Scientist: What is the target?

Colleague: It is L18e, a protein of the archaeal 50S ribosomal subunit. The binder is a nanobody, and its site is a patch of strands and loops mixing charged, polar and hydrophobic residues. The structures are computed, and each effect on binding is a prediction from the modelled interface, with nothing measured.

Scientist: Here is the target: MKEKKENKNSKSAFWERAFSLLQKPRRSKKGMNLSRLSSITKEGDTVLVTDKLLGSGKMTHKLTIACDRFSASASALLKKAGCKVQSIAQLRKENPKGTGVMLVK

And here is the starting nanobody: QVQLVESGGGLVQPGGSLRLSCAASGSDFSPGVMGWYRQAPGEQRESVASMNLQGLTTYADSVKGRFTISRDNAKNTVALQMNSLKPEDTAVYYCHARTFIYGIPVDYWGQGTQVTVSS

A model of the two together, with the target as the first chain:
Amino acid sequence: MKEKKENKNSKSAFWERAFSLLQKPRRSKKGMNLSRLSSITKEGDTVLVTDKLLGSGKMTHKLTIACDRFSASASALLKKAGCKVQSIAQLRKENPKGTGVMLVK
Amino acid sequence: QVQLVESGGGLVQPGGSLRLSCAASGSDFSPGVMGWYRQAPGEQRESVASMNLQGLTTYADSVKGRFTISRDNAKNTVALQMNSLKPEDTAVYYCHARTFIYGIPVDYWGQGTQVTVSS
């Protein structure tokens, strides 16, 4: 699907989708474990994780991760794997269009 | 209609150096990841080096300390400085770029450039 160049005044479709997922009630979210995150991503990907990152499984490659909720064990494992972690607010500031970012739910 | 164009391959003696370059031609294109893969005859294609927009780099263990990836985000170019080349580095080197369009991964590949390390 081609990018809509004529829609210059509209909000980013990526961030609209991301905020929709972020606003879901926490009880409806099951958490994202590291093995699942590894299986759907590739080396170097930039990902926005809308769920809590859980410290089960293995992180097998380096990612840049925007996420606001981590278990303590997930944080440690991501650092050990060499991942770059930042807040969702920081990602939005640096990348207001969401270009090149994978949205993970 | 993005095309990746590699340059800088060739024949070099062991211990020598080469610099590969890759540029995206044509369009308004902002890949999240750019990097290099290589494939020797009879082998599977393997990742050599990558760099994302945030400057996160990854290198294959076999090239760490000898190869350096660099990237110009404004021009969508990526380069690979290859030092201390070994016969085992002989392969076709492919430029790679990866992005997400509406959450869908899109991968782009160059045509490849031959690197031959031979005495």
């Amino acid at each position: 699907m081609k990018e809509k160049k004529e829609n210059k005044n509209s909000k980013s479709a990526f961030w609209e989708r991301a905020f929709s997922l972020l606003q879901k009630p926490r009880r409806s979210k099951k958490g994202m474990n590291l093995s699942r995150l590894s299986s759907i991503t590739k080396e170097g990907d930039t990902v926005l994780v809308t769920d809590k990152l859980l410290g089960s499984g293995k992180m097998t490659h380096k990612l840049t991760i925007a996420c606001d909720r981590f278990s303590a064990s997930a944080s440690a494992l991501l650092k050990k794997a060499g991942c770059k972690v930042q807040s969702i607010a920081q990602l939005r500031k640096e990348n207001p269009k969401g270009t090149g970012v994978m949205l993970v739910k | 209609q993005v095309q990746l164009v590699e340059s800088g391959g060739g024949l070099v003696q062991p211990g020598g150096s080469l610099r590969l370059s890759c540029a995206a031609s044509g369009s308004d294109f902002s890949p999240g990841v750019m990097g290099w893969y290589r494939q020797a005859p009879g082998e599977q294609r393997e990742s050599v080096a990558s760099m994302n927009l945030q400057g996160l780099t990854t290198y294959a263990d076999s090239v760490k300390g000898r190869f350096t990836i660099s990237r110009d985000n404004a021009k969508n170019t990526v380069a690979l400085q290859m030092n201390s080349l070994k016969p085992e580095d002989t392969a076709v080197y492919y430029c790679h770029a990866r992005t997400f369009i509406y959450g869908i991964p899109v991968d782009y590949w160059g045509q490849g450039t031959q690197v031959t390390v031979s005495s």

Numbering sequentially along each chain, how do they meet?

Colleague: The nanobody's CDR2 lies along target Glu43, Gly44, Thr46, Lys62 to Thr64, and Lys84. Its CDR1 touches Gly44, and CDR3 meets Lys42, Asp45 and Gly100 to Met102. This design is our first reference, and mutations always refer to the nanobody.

Scientist: What happens with Gly32Lys and Tyr102Thr?

Colleague: Predicted affinity falls sharply, and no reliable pose emerges. In the reference, Gly32 in CDR1 grazes target Gly100, while Tyr102 in CDR3 has no lasting contact. A long, charged lysine may not fit there, but the two effects cannot be separated.

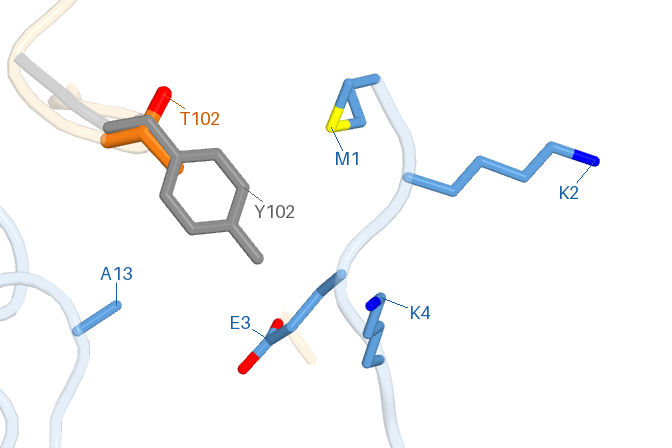
Tyr102Thr is overlaid on the reference pose near target Met1 to Lys4 and Ala13, with the old side chain gray, the new one orange and target residues blue. Each close-up shows one of several predicted models, with close polar atoms joined by dashes; the description keeps to bonds found in a majority of the models.

Scientist: And Asn52Asp, in CDR2?

Colleague: Predicted binding is much weaker. Asn52 hydrogen-bonds to target Thr64 and the backbone of Gly44, whereas the aspartate candidate has no dependable placement. Aspartate is similar in shape, but it lacks the amide's hydrogen-bond donor and brings negative charge near target Asp45. Either could explain the loss.

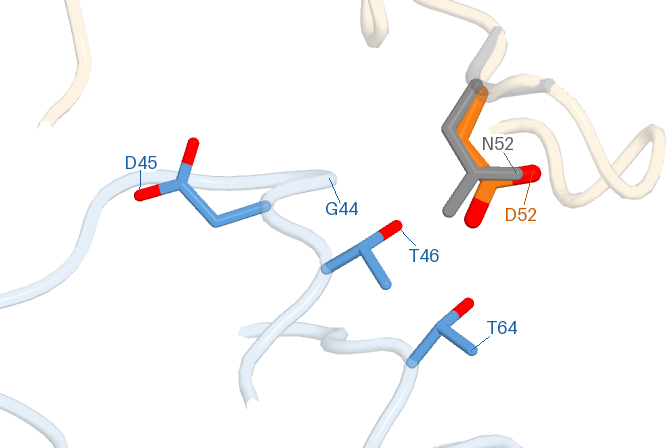
Asn52Asp is overlaid on the reference pose beside target Gly44, Asp45, Thr46 and Thr64.

Scientist: Suppose Asn52Asp comes with Arg98His?

Colleague: That candidate is also predicted to bind far worse, with its position uncertain. Arg98 in CDR3 forms a salt bridge with target Asp45 and rests against Lys42, despite their like charges. Histidine is shorter and mostly neutral, but Asn52Asp alone could account for this result.

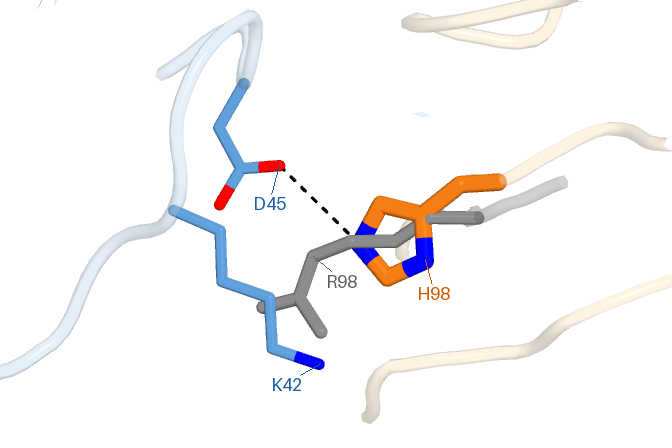
Arg98His is shown with target Lys42 and Asp45.

Scientist: What about Arg98Lys alone?

Colleague: Predicted affinity is far lower, and the complex has no convincing arrangement. Lysine keeps the positive charge, so the pairing with target Asp45 probably depends on arginine's reach and its broad, flat guanidinium group.

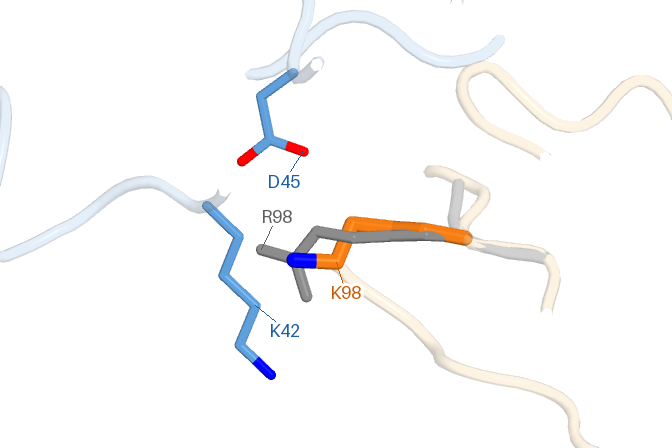
Arg98Lys is overlaid on the reference pose with target Lys42 and Asp45.

Scientist: How do Arg98Pro, Phe100Trp and Ile101Val fare in CDR3?

Colleague: Predicted affinity falls steeply, again without a settled pose. Proline cannot make Arg98's salt bridge, and tryptophan adds bulk where Phe100 lies against target Asp45 and Gly100 to Met102. Ile101 has no regular contact to lose. Removing arginine may be enough, though nothing here isolates it.

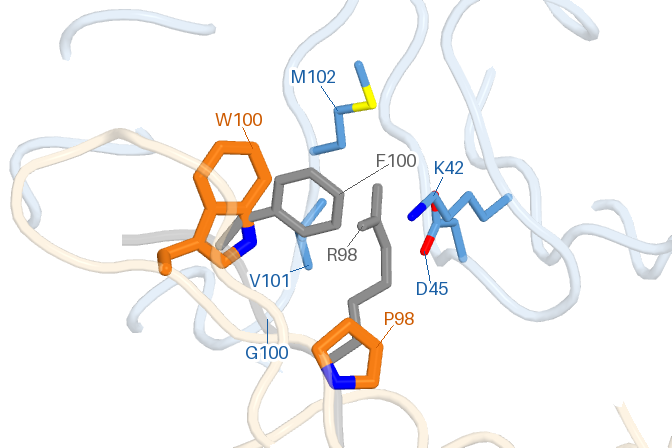
Phe100Trp and Arg98Pro are overlaid on the reference pose near target Lys42, Asp45 and Gly100 to Met102.

Scientist: What does Leu56Glu do in CDR2?

Colleague: It makes predicted binding much weaker and leaves the pose unresolved. Leu56 nestles against target Lys62 and Leu63. A nearby lysine might seem to invite glutamate, but this spot apparently prefers hydrophobic contact, which lysine's carbon chain can provide.

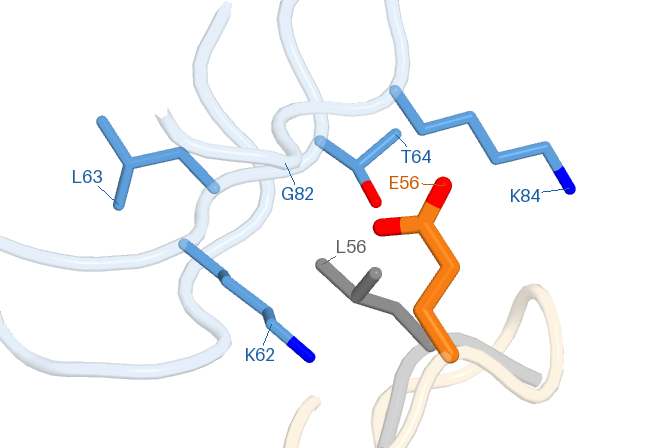
Leu56Glu is overlaid on the reference pose among target Lys62, Leu63, Thr64, Gly82 and Lys84.

Scientist: And Gln54Ser with Thr57Ile, in the same loop?

Colleague: Predicted affinity rises, making this the new reference. Gln54 hydrogen-bonds to target Thr46, whereas the shorter serine bonds to Thr64; both keep a backbone bond to Lys84. Ile57 preserves the backbone bond to target Lys62, and nanobody Ser30 gains contact with target Thr99. Serine may fit more snugly, but either mutation could supply the gain.

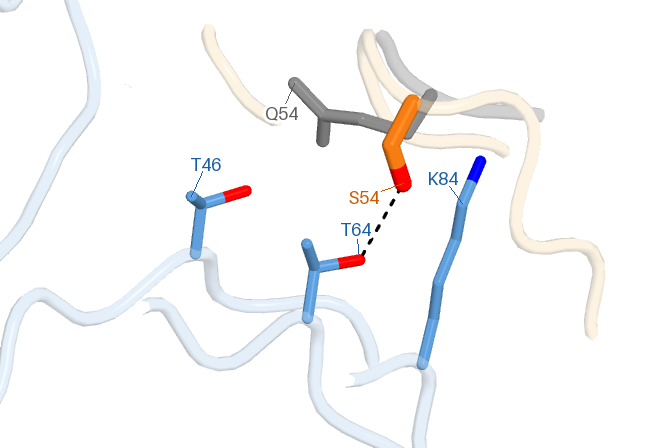
Gln54Ser is shown with target Thr46, Thr64 and Lys84.

Scientist: What if we add Leu53Asn, Leu56Glu and Thr99Asn?

Colleague: The candidate is predicted to bind much worse and cannot be placed reliably. Nanobody Leu53 and Thr99 only brush target Thr99 and Gly100, respectively. Leu56Glu has the same effect alone in the starting design, so we learn little about the asparagines.

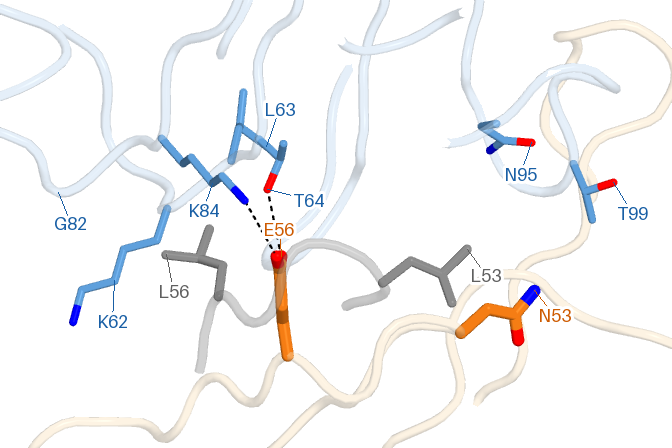
Leu56Glu and Leu53Asn are shown with target Lys62 to Thr64, Gly82, Lys84, Asn95 and Thr99.

Scientist: How about Ser54Gly and Leu56Tyr?

Colleague: Predicted affinity is much lower. Gly54 loses serine's bonds to target Thr64 and Lys84, and Tyr56 merely skims the surface that leucine sits against. The nanobody shifts, its Ile57 loses the bond to target Lys62, and its Lys64 approaches that same positive residue. Added flexibility, added bulk or both may unseat CDR2.

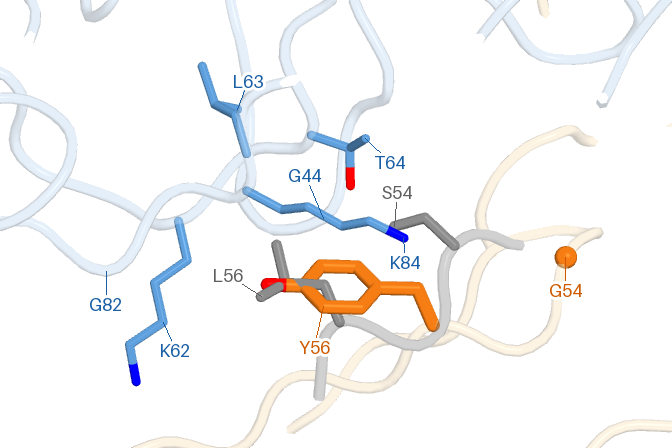
Leu56Tyr and Ser54Gly are shown with target Gly44, Lys62 to Thr64, Gly82 and Lys84.

Scientist: And Ser54Lys?

Colleague: Predicted binding is far weaker, with no trustworthy pose. Lysine replaces the hydroxyl that bonds to target Thr64 and puts positive charge beside Lys84. Since the fairly long glutamine is accommodated here, charge is a likelier culprit than length alone.

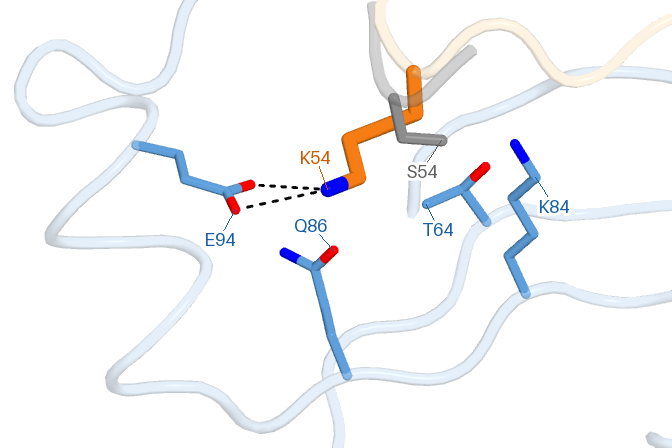
Ser54Lys is shown with target Thr64, Lys84, Gln86 and Glu94.

Scientist: What comes of Gly103Asn in CDR3?

Colleague: Predicted affinity is higher, and this becomes the reference. Glycine makes no steady contact, while asparagine leans on target Leu103 and hydrogen-bonds to its backbone. The amide seems to extend the interface without costing existing contacts.

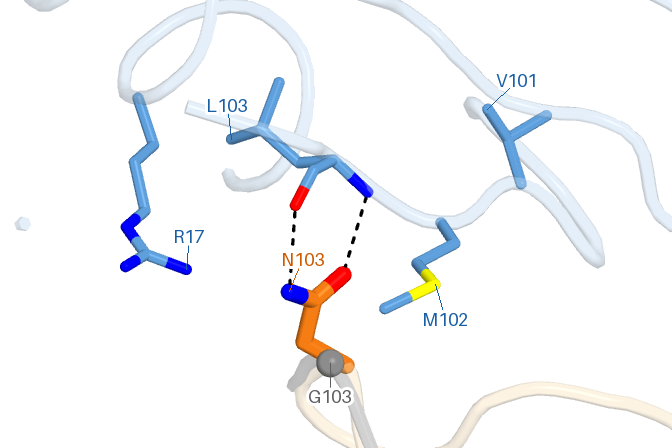
Gly103Asn is shown with target Arg17, Val101, Met102 and Leu103.

Scientist: What about Phe100Tyr?

Colleague: It is predicted to bind worse, so we keep phenylalanine. Tyrosine adds a hydrogen bond to target Asp45 and stays against Met102, but loses Val101. Nanobody Arg98 also gains a bond to the backbone of target Glu43. The contacts don't readily explain the decline, though partly burying a hydroxyl may carry a cost.

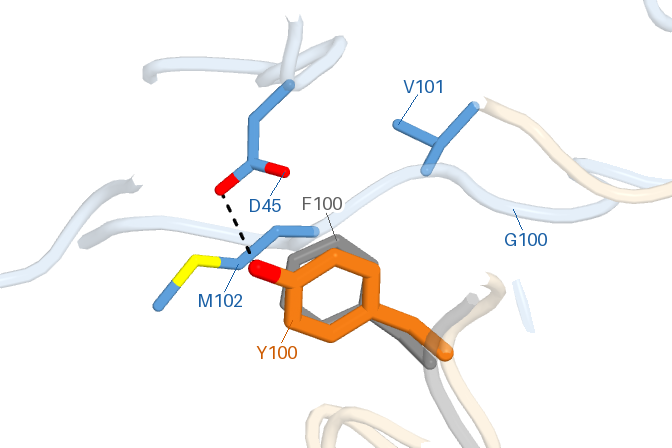
Phe100Tyr is shown with target Asp45 and Gly100 to Met102.

Scientist: And Gly32Asn, Thr58Asn and Asp107Glu together?

Colleague: Predicted binding is stronger, giving a new reference. Where glycine hardly touches, Asn32 hydrogen-bonds to target Thr46 and the Gly44 backbone. In CDR2, Asn58 trades threonine's bond to target Glu43 for one to Lys62. In CDR3, Glu107 forms a salt bridge with target Lys42 that the shorter aspartate lacks. Nanobody Phe100 loses contact with target Val101, but the polar gains appear to outweigh that. No single mutation can take the credit.

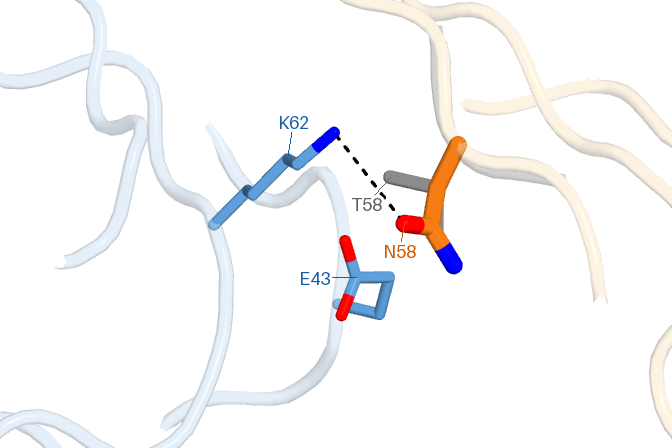
Thr58Asn is shown with target Glu43 and Lys62.

Scientist: What does Phe100Thr do?

Colleague: Predicted affinity falls. Threonine still touches target Met102 but loses the ring's contact with Asp45, and nanobody Asn58 loses its bond to target Lys62. Alongside the tyrosine result, this suggests a preference for a large, nonpolar side chain.

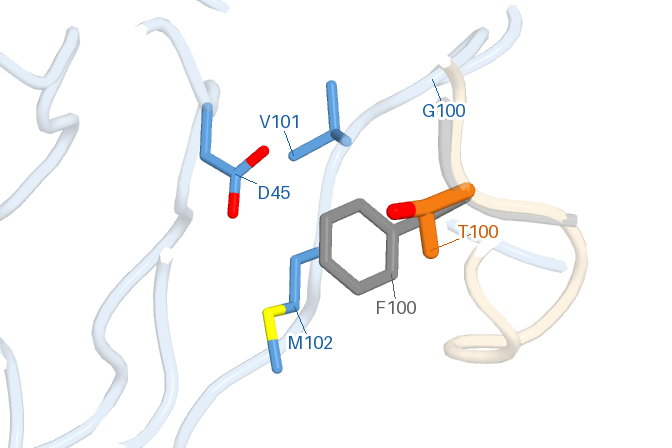
Phe100Thr is shown with target Asp45 and Gly100 to Met102.

Scientist: How do Asn32Gly, Leu56Ile and Ile57Thr compare?

Colleague: Predicted binding is weaker, so the reference stands. Gly32 gives up the bonds to target Gly44 and Thr46. Ile56 keeps target Lys62 but exchanges Leu63 for Thr64 and Lys84, while Thr57 retains the backbone bond to Lys62. Nanobody Ser54 and Asn58 lose their bonds to target Lys84 and Lys62, respectively. The thinner hydrogen-bond network is a plausible cause, but the mutations remain entangled.

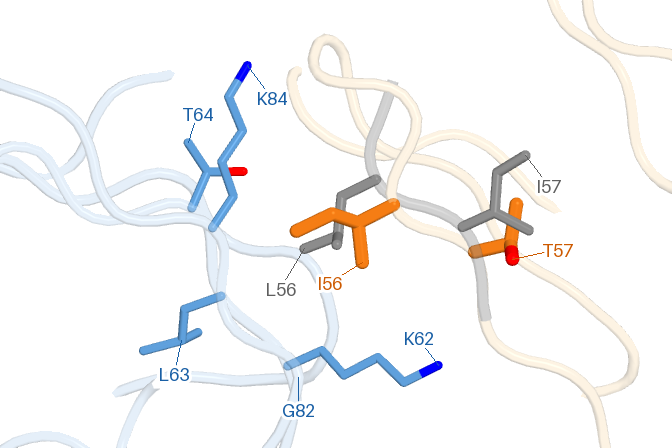
Leu56Ile and Ile57Thr are shown with target Lys62 to Thr64, Gly82 and Lys84.

Scientist: And Ser30Leu with Arg98Glu?

Colleague: Predicted affinity falls a long way, and the nanobody adopts a different pose. Leu30 in CDR1 loses serine's faint contact with target Thr99. Glu98 pairs with target Lys105, abandoning arginine's partner, Asp45. Repulsion from that aspartate probably contributes, although the charge reversal is not isolated.

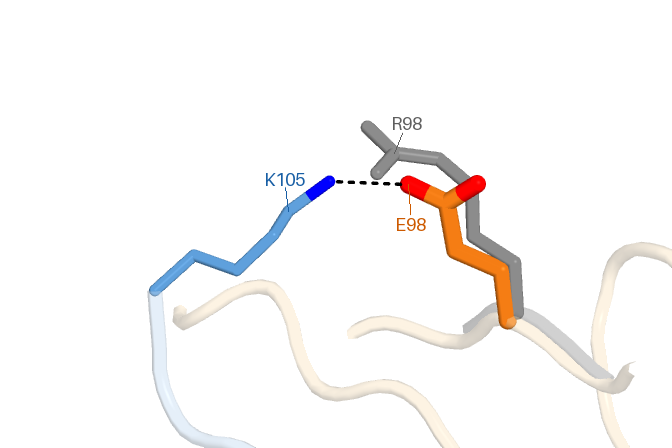
Arg98Glu is shown near target Lys105, with the two designs superposed.

Scientist: Which design is best overall?

Colleague: The one carrying Gly32Asn, Gln54Ser, Thr57Ile, Thr58Asn, Gly103Asn and Asp107Glu. It is predicted to bind far better than the start, with a confidently modelled interface.

Its sequence is: QVQLVESGGGLVQPGGSLRLSCAASGSDFSPNVMGWYRQAPGEQRESVASMNLSGLINYADSVKGRFTISRDNAKNTVALQMNSLKPEDTAVYYCHARTFIYNIPVEYWGQGTQVTVSS

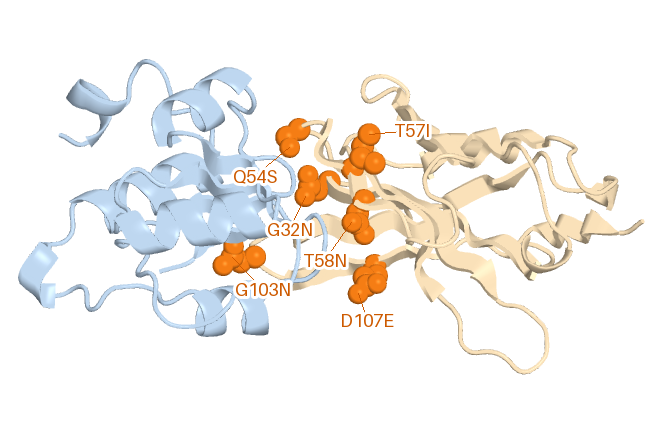
The final complex has the target in pale blue, the nanobody in pale orange and side chains that differ from the start as orange spheres.

Scientist: So what does this target want from a binder?

Colleague: The predictions favor Arg98 against target Asp45, a neutral Asn52 bridging target Gly44 and Thr64, and hydrophobic Leu56 against target Lys62 and Leu63. They also prefer a nonpolar ring, Phe100, beside target Met102, and Asn103 reaching the backbone of target Leu103. Ser54, Ile57, Asn32, Asn58 and Glu107 are favored only as parts of groups, with position 57 making its contact through the backbone.

They argue against replacing Arg98, even with lysine, against acids at nanobody positions 52 and 56, against lysine at 54, and against tyrosine or threonine at 100. The favored pattern keeps that core intact and adds well-placed polar contacts around it.